Biochemist: The target is a ribonuclease from Protostomia: MLGIDEAGRGPVLGPMVYACALSPISRLNELKTIGLADSKTLNENQRDKLLKEMLNKCDWISAVVHVISPVYITEKMLDKSKTSLNAISHDSAIQLIQSVLNSGVNLVEVYVDTVGKAEHYQTKLQNLFPQLKIRVESKADDIYPIVSAASIFAKVTRDRVLQMWPKEERGSVPEGTGLGSGYPGGKFSSFMLYIKDRICYI

The starting minibinder is: MELERLLRRMERRLERLRRKAERTGDPEDRRQAERALHNLRIMLAIVEMLIEFAGLGRIAIFEGDQIHFVFN

This is the structural model for those sequences.
């Protein structure tokens, strides 16, 4: 089963993050024990702790995240096609489902938190993926634990991406540390070396 | 190794686009450099999460500045 949710659609400037969480259907009762239903009221530190608990207890959960930069959103919405924010969101969810299918997983069920009219969105997804059982619902993260799991992945990812972002470019980042001088100086180079030393990647 | 090679490629691309934008002064070249910088920052944040939370994921870059990321 696959759950899909997002973070960053509100009025706050920054990246939008779509996430899916993938679980065997047989693990639904174990997933319910994590206490994901209360995640809506959590602060950044509490969400971080909840994600760590979920990953530590549930080695059978997989997730895919799609980070959509503010520049991409602006370009698509200003394009002559006038791509809507809802269309960007729908395309992200389609890419997540397709990515899971391409991995060779036997996907059966998909649960999506709605963007726009739920019936229209569900019909669109069901036409693209006729082999899947797709449910699009308002407040799906209240109904489906797997959507709540996806919500946590999206929110924590956005929190961490924002930590790497200059603070809304409101002048808290010195001029020339972004685009003007190339890389953010020695910190950026040191972080690249740190990442290289830590990566256990095939 | 594949993630490390991707990060190095993104870094080289950002440097190339930055130099072009400085040379030309063209707003479109500046936008391209900004997109490349944003994508690299996003990738570094995701890699930090992988190191801290779960280990390695699979990363794919699609059309535009989108990055897909797989945990466990």
């Amino acid at each position: 089963m696959l759950g899909i949710d997002e973070a960053g659609r509100g009025p706050v400037l920054g990246p939008m993050v779509y996430a899916c969480a993938l679980s065997p259907i047989s693990r639904l009762n174990e997933l319910k024990t994590i206490g994901l239903a209360d995640s809506k009221t959590l602060n950044e530190n509490q969400r971080d702790k909840l994600l760590k608990e979920m990953l530590n207890k549930c080695d059978w959960i997989s997730a895919v995240v799609h980070v959509i930069s503010p520049v991409y959103i602006t370009e698509k919405m200003l394009d002559k096609s006038k791509t809507s924010l809802n269309a960007i969101s729908h395309d992200s969810a389609i890419q997540l489902i397709q990515s899971v299918l391409n991995s060779g997983v036997n996907l059966v069920e998909v649960y999506v938190d709605t963007v726009g009219k739920a019936e229209h969105y569900q019909t669109k997804l069901q036409n693209l993926f006729p082999q899947l059982k797709i449910r699009v619902e308002s407040k799906a993260d209240d109904i489906y634990p797997i959507v709540s799991a996806a919500s946590i992945f999206a929110k924590v990812t956005r929190d961490r991406v924002l930590q790497m972002w200059p603070k809304e470019e409101r002048g808290s980042v010195p001029e020339g540390t972004g685009l003007g001088s190339g890389y953010p100086g020695g910190k950026f180079s040191s972080f690249m070396l740190y990442i290289k030393d830590r990566i256990c990647y095939i | 190794m594949e993630l490390e090679r991707l990060l190095r490629r993104m870094e080289r691309r950002l440097e190339r686009l930055r130099r072009k934008a400085e040379r030309t002064g063209d707003p479109e070249d500046r936008r391209q450099a900004e997109r490349a910088l944003h994508n690299l920052r996003i990738m570094l944040a995701i890699v930090e999460m992988l190191i801290e939370f779960a280990g390695l994921g699979r990363i794919a870059i699609f059309e535009g500045d989108q990055i897909h990321f797989v945990f466990n």

Structural biologist: All the structures and outcomes here are computed predictions, not laboratory measurements.

Biochemist: Is a mutant with Glu4Tyr, Met49Asn, Ile67Tyr and Phe69Leu predicted to bind better or worse than the starting design?

Structural biologist: Worse, by prediction, and it has no reliable pose. In the starting binder, Glu4 forms a salt bridge with target Lys196, Met49 packs against target Val156, Thr157 and Arg160, and strand residues 67 and 69 pair with the target's backbone. No single swap can be blamed.

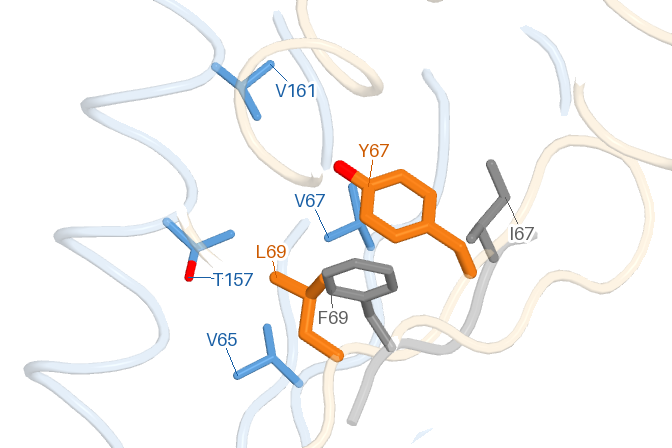
Phe69Leu and Ile67Tyr near target Val65, Val67, Thr157 and Val161, with old side chains gray, new ones orange and target residues blue. Dashes in these pictures mark polar contacts in a single prediction; the description keeps to bonds found in a majority of the models.

Biochemist: Is Leu44Phe with Phe71Glu expected to be worse at binding?

Structural biologist: Yes, predicted to be far worse, with no trustworthy pose. Binder Leu44, in the second helix, rests on target Phe188 and Phe191, and binder Phe71 on target Ala63, Val65 and Phe153. A charge probably suits that greasy patch poorly, though the larger ring at 44 may contribute.

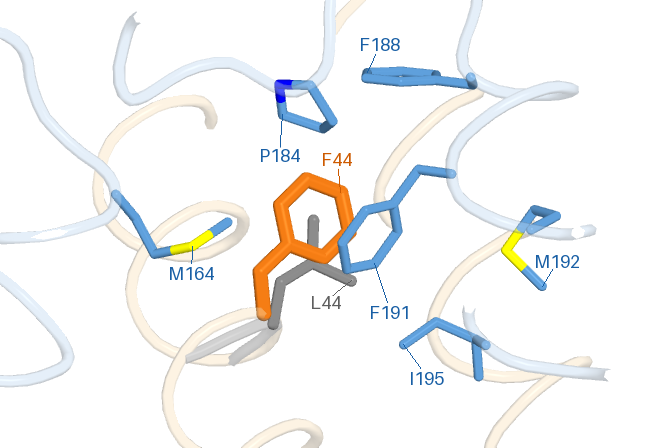
Leu44Phe near target Phe188, Phe191, Met192 and Ile195.

Biochemist: Does Val70Ile, in the binder's strand, favour or disfavour binding?

Structural biologist: Neither, in the model. Both side chains lie against target Val64, so the extra carbon seems to add little. The starting design remains the parent sequence.

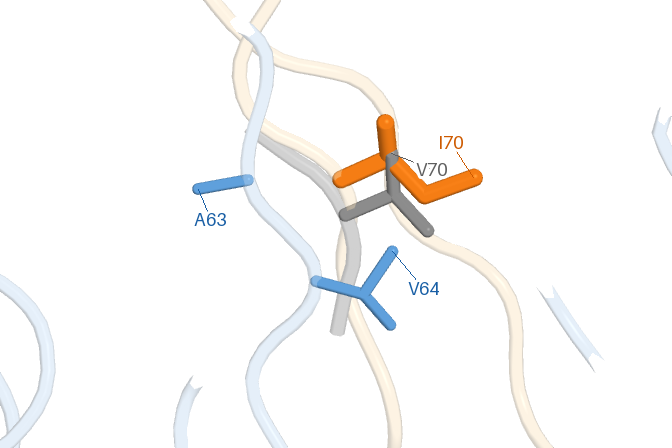
Val70Ile beside target Ala63 and Val64.

Biochemist: What would you expect from Glu34Leu, in the second helix?

Structural biologist: Stronger binding is predicted. Glutamate touches target Val71, while leucine keeps that contact and reaches target Leu179. A nonpolar side chain plausibly suits those neighbours better than a charge. This becomes the parent sequence.

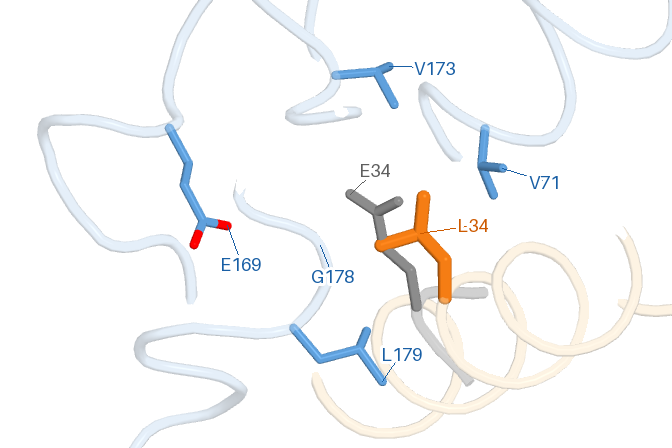
Glu34Leu near target Val71 and Leu179.

Biochemist: Is weaker binding predicted with Ala45Arg?

Structural biologist: Yes, much weaker binding is predicted, and no dependable pose emerges. Binder Ala45 sits against target Arg160 and Val161. Arginine probably lacks room there and would bring two positive charges together.

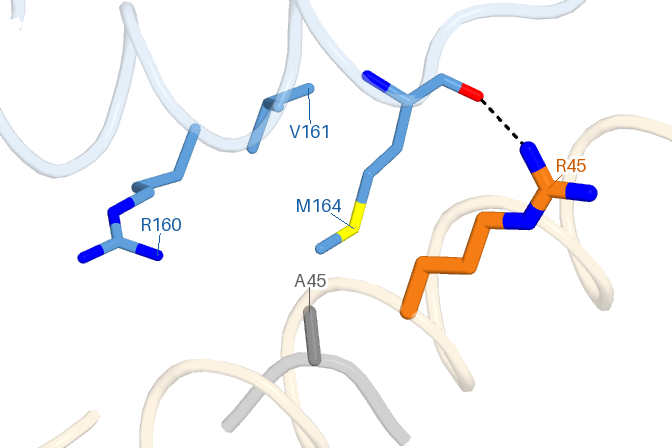
Ala45Arg near target Arg160, Val161 and Met164.

Biochemist: Is a mutant with Arg31Lys, Leu37Ala, Arg41Glu and Phe53Val an upgrade or a downgrade?

Structural biologist: A large predicted downgrade, without a credible pose. Binder Arg41 makes a salt bridge with target Glu169 and hydrogen bonds to the target's backbone, while binder Phe53 covers target Leu51, Lys52 and Leu55. Reversing a charge and shrinking nonpolar side chains could each hurt, but I can't separate them.

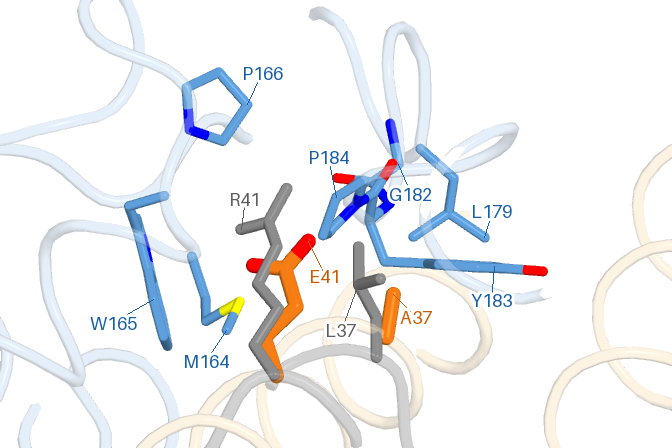
Arg41Glu and Leu37Ala, laid onto the earlier design's pose, near target Met164, Trp165, Pro166 and Gly182.

Biochemist: Is His68Phe with Phe69Leu, both in the strand, expected to bind better or worse?

Structural biologist: Better, as modelled. Binder Phe68 gives up histidine's hydrogen bond to target Gln95, but keeps its packing and adds target Leu96. Binder Leu69 retains the backbone bond to target Val65, though not the packing. The wider nonpolar contact at 68 may explain the gain, but the swaps come together. Both join the parent sequence.

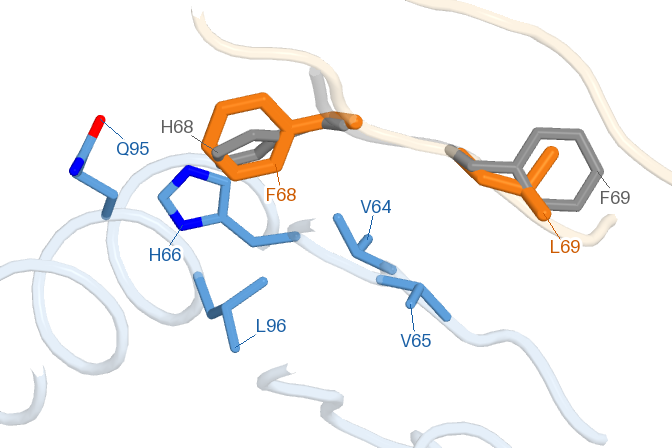
His68Phe and Phe69Leu near target Val64, Val65, His66, Gln95 and Leu96.

Biochemist: Is Glu4Arg with Ile51Arg, one in each helix, worse than that parent sequence?

Structural biologist: No, they're predicted to be comparable. The pose shifts, and binder residue 4 moves from target Met192 to Ile199 and Ile202. Binder residue 51 trades packing on target Ile195 and Arg198 for a hydrogen bond to target Tyr201's backbone. Gains and losses seem to cancel, and neither swap is kept.

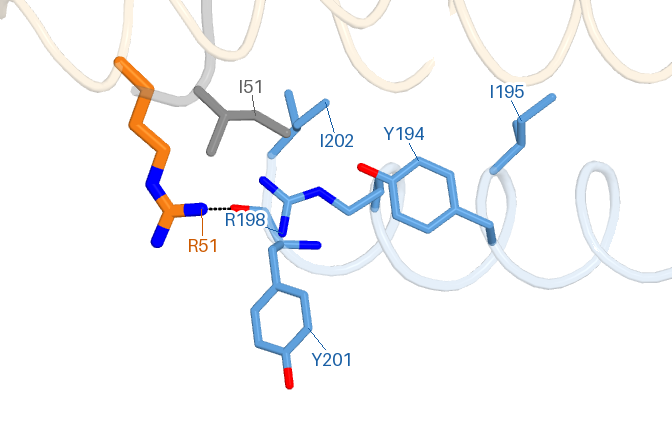
Ile51Arg near target Ile195, Arg198 and Tyr201.

Biochemist: Does combining Arg8Glu, His38Arg, Met49Leu and Gln66Asp favour binding?

Structural biologist: It strongly disfavours predicted binding, leaving the pose unresolved. Binder His38 nestles among target Ser69, Pro70, Val71 and Trp165, where arginine may not fit. Binder Gln66 hydrogen bonds to target His66 and Gln95, which the shorter aspartate may not manage. Any of the swaps could be responsible.

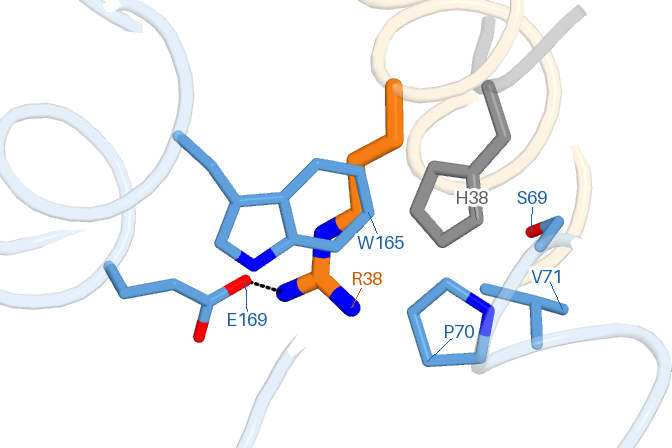
His38Arg near target Ser69, Pro70, Val71 and Trp165.

Biochemist: What would you expect from Ile67Leu alone?

Structural biologist: Much weaker binding is predicted. The backbone bond to target Val67 survives. Elsewhere, binder Glu52 loses its salt bridge to target Lys52, and binder Phe68 loses target Val64. The local contacts don't explain so large a drop.

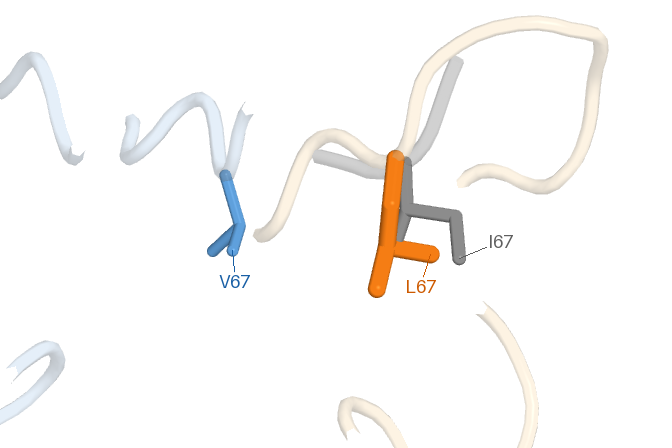
Ile67Leu beside target Val67.

Biochemist: Is weaker binding expected from Glu11Leu, Ile42Tyr, Ala54Gly and Ile67Leu together?

Structural biologist: No, better binding is predicted. Binder Tyr42 keeps isoleucine's contacts with target Val67, Ser69 and Trp165, and adds Pro15 and Val161, apparently filling that hollow more fully. The pose shifts, and binder residue 11 leaves target Phe188 for Ile195 and Arg198. Binder Gly54 only grazes the target, while binder Leu67 now packs against target Val67, so its effect evidently depends on context. No swap can take sole credit, and all enter the parent sequence.

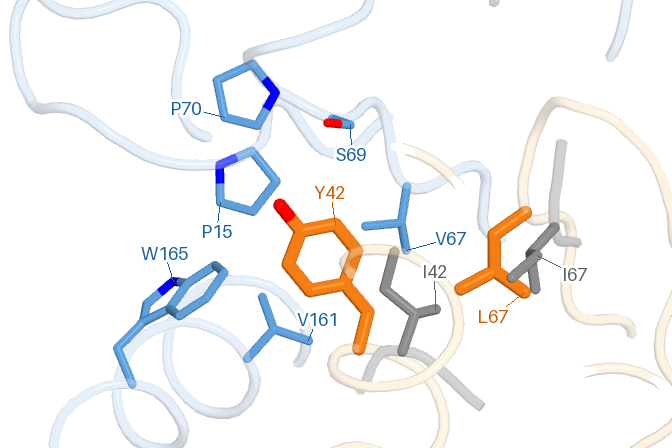
Ile42Tyr and Ile67Leu near target Pro15, Val67, Ser69, Val161 and Trp165.

Biochemist: Is Arg35Asn with Val70Ile an upgrade or a downgrade?

Structural biologist: Neither; a sideways move in the prediction. Binder residue 35 exchanges a salt bridge with target Glu75 and nearby packing for a hydrogen bond to target Ser69, which binder His38 loses. Binder Ile70 again touches target Val64. The salt bridge looks dispensable, but the parent sequence stands.

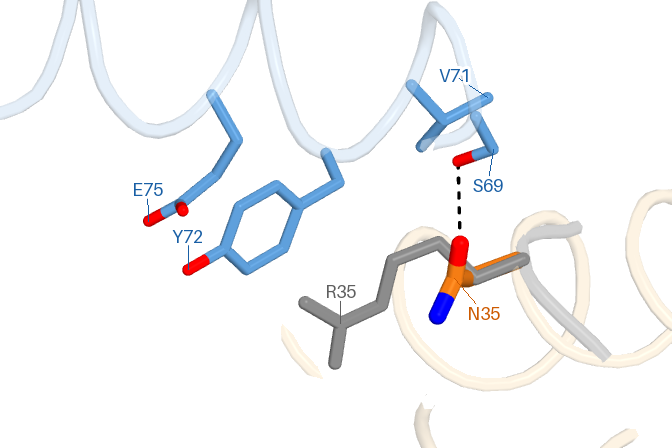
Arg35Asn near target Ser69, Val71, Tyr72 and Glu75.

Biochemist: Is Leu44Val with Leu50Met predicted to bind better or worse?

Structural biologist: Worse, by the model. Binder residue 44 keeps target Met192 but exchanges Ile195 for Lys196, and binder Leu37 and Leu40 lose nonpolar contacts too. Binder Met50 settles against target Leu55. The shorter valine may loosen the helix's packing, though it isn't isolated here.

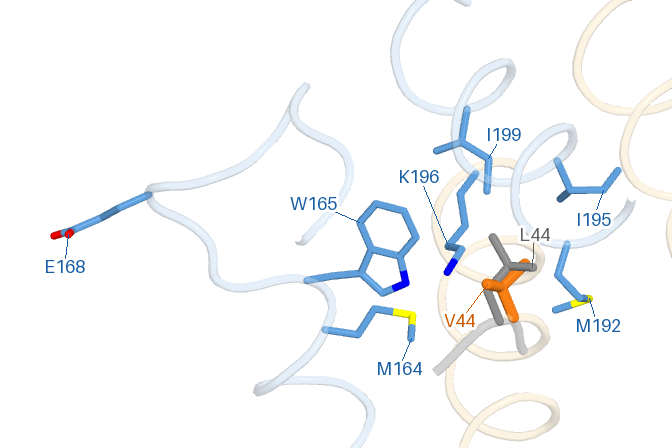
Leu44Val near target Met192, Ile195 and Lys196.

Biochemist: Is Leu69Pro expected to be worse at binding?

Structural biologist: Yes, far worse in the prediction. Binder Leu69 pairs with the backbone of target Val65, whereas proline makes no lasting contact. Proline has no amide hydrogen and fits strands poorly, so it probably disrupts the pairing.

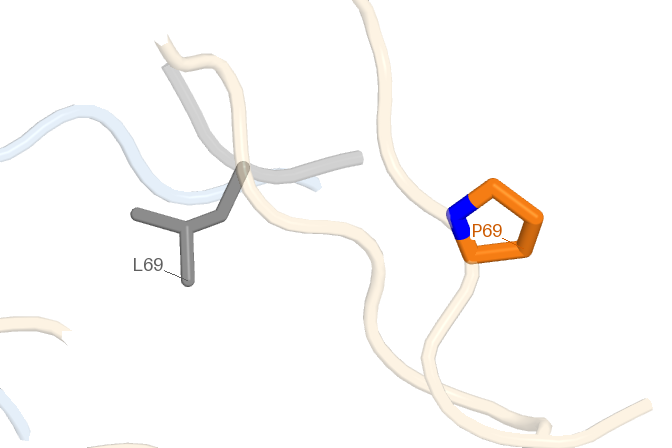
Leu69Pro, with the old binder laid onto the new pose and no target residue near enough to draw.

Biochemist: Does Glu28Arg, in the second helix, favour or disfavour binding?

Structural biologist: It is predicted to do neither. It removes a negative charge near target Glu75, but arginine finds no stable partner. That repulsion presumably costs little.

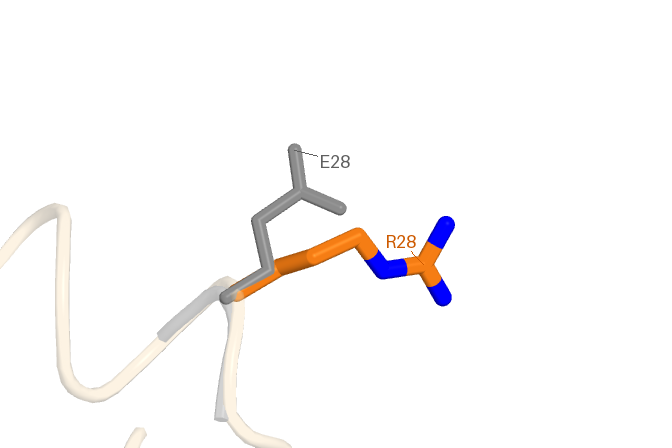
Glu28Arg, with no target residue near enough to draw.

Biochemist: What would you expect from Met49Leu with Leu50Met?

Structural biologist: The prediction is far weaker binding. Binder Leu49 keeps target Leu51 and Arg160 and adds Val156, but binder Phe53 loses its hold on target Val156 and Arg160. Binder residue 50 goes from brushing target Leu55 to no lasting contact. Branched leucine may displace the phenylalanine, though either swap could matter.

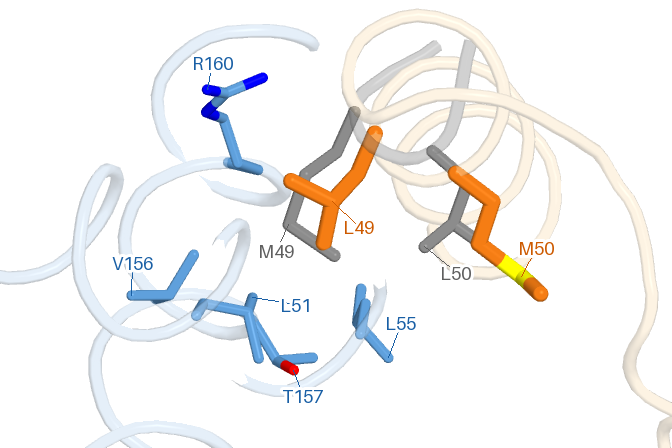
Met49Leu and Leu50Met near target Leu51, Leu55, Val156 and Arg160.

Biochemist: Is weaker binding predicted with Arg18Gln, in the first helix?

Structural biologist: No, comparable binding is expected. Glutamine still touches target Ile202 but loses arginine's hydrogen bond to its backbone, which seems to matter little. The swap isn't kept.

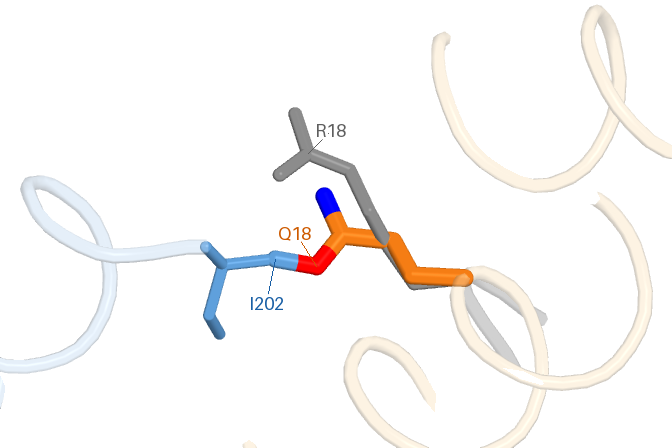
Arg18Gln beside target Ile202.

Biochemist: Which design comes out best overall?

Structural biologist: The one carrying Glu11Leu, Glu34Leu, Ile42Tyr, Ala54Gly, Ile67Leu, His68Phe and Phe69Leu. It is predicted to bind far better than the start, with a confidently modelled interface.

Its sequence is: MELERLLRRMLRRLERLRRKAERTGDPEDRRQALRALHNLRYMLAIVEMLIEFGGLGRIAIFEGDQLFLVFN

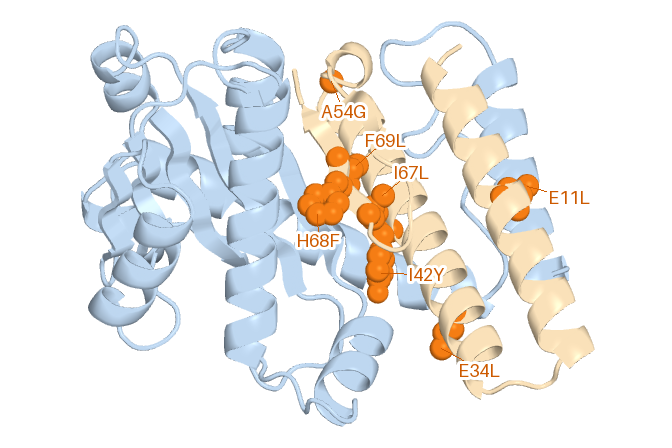
The whole final complex, target pale blue and binder pale orange, with side chains that differ from the start as orange spheres.

Biochemist: So what does this target want from a binder?

Structural biologist: The predictions favour a paired strand beside largely nonpolar helical packing. Binder residues 67, 69 and 71 bond to the backbone of target Val67, Val65 and Ala63, with aromatic rings at binder 68 and 71 covering nearby nonpolar patches.

In the binder's helices, they favour leucine at 34, a small residue at 45 and, with less certainty because those swaps come in groups, leucine at 11 and 44, histidine at 38, arginine at 41, tyrosine at 42, methionine at 49 and phenylalanine at 53. Binder positions 18, 28, 35 and 70 look more forgiving.

They argue against proline in the paired strand, arginine at 45 and probably a charge at 71. Even a conservative swap such as Ile67Leu needs judging in the context of the whole binder.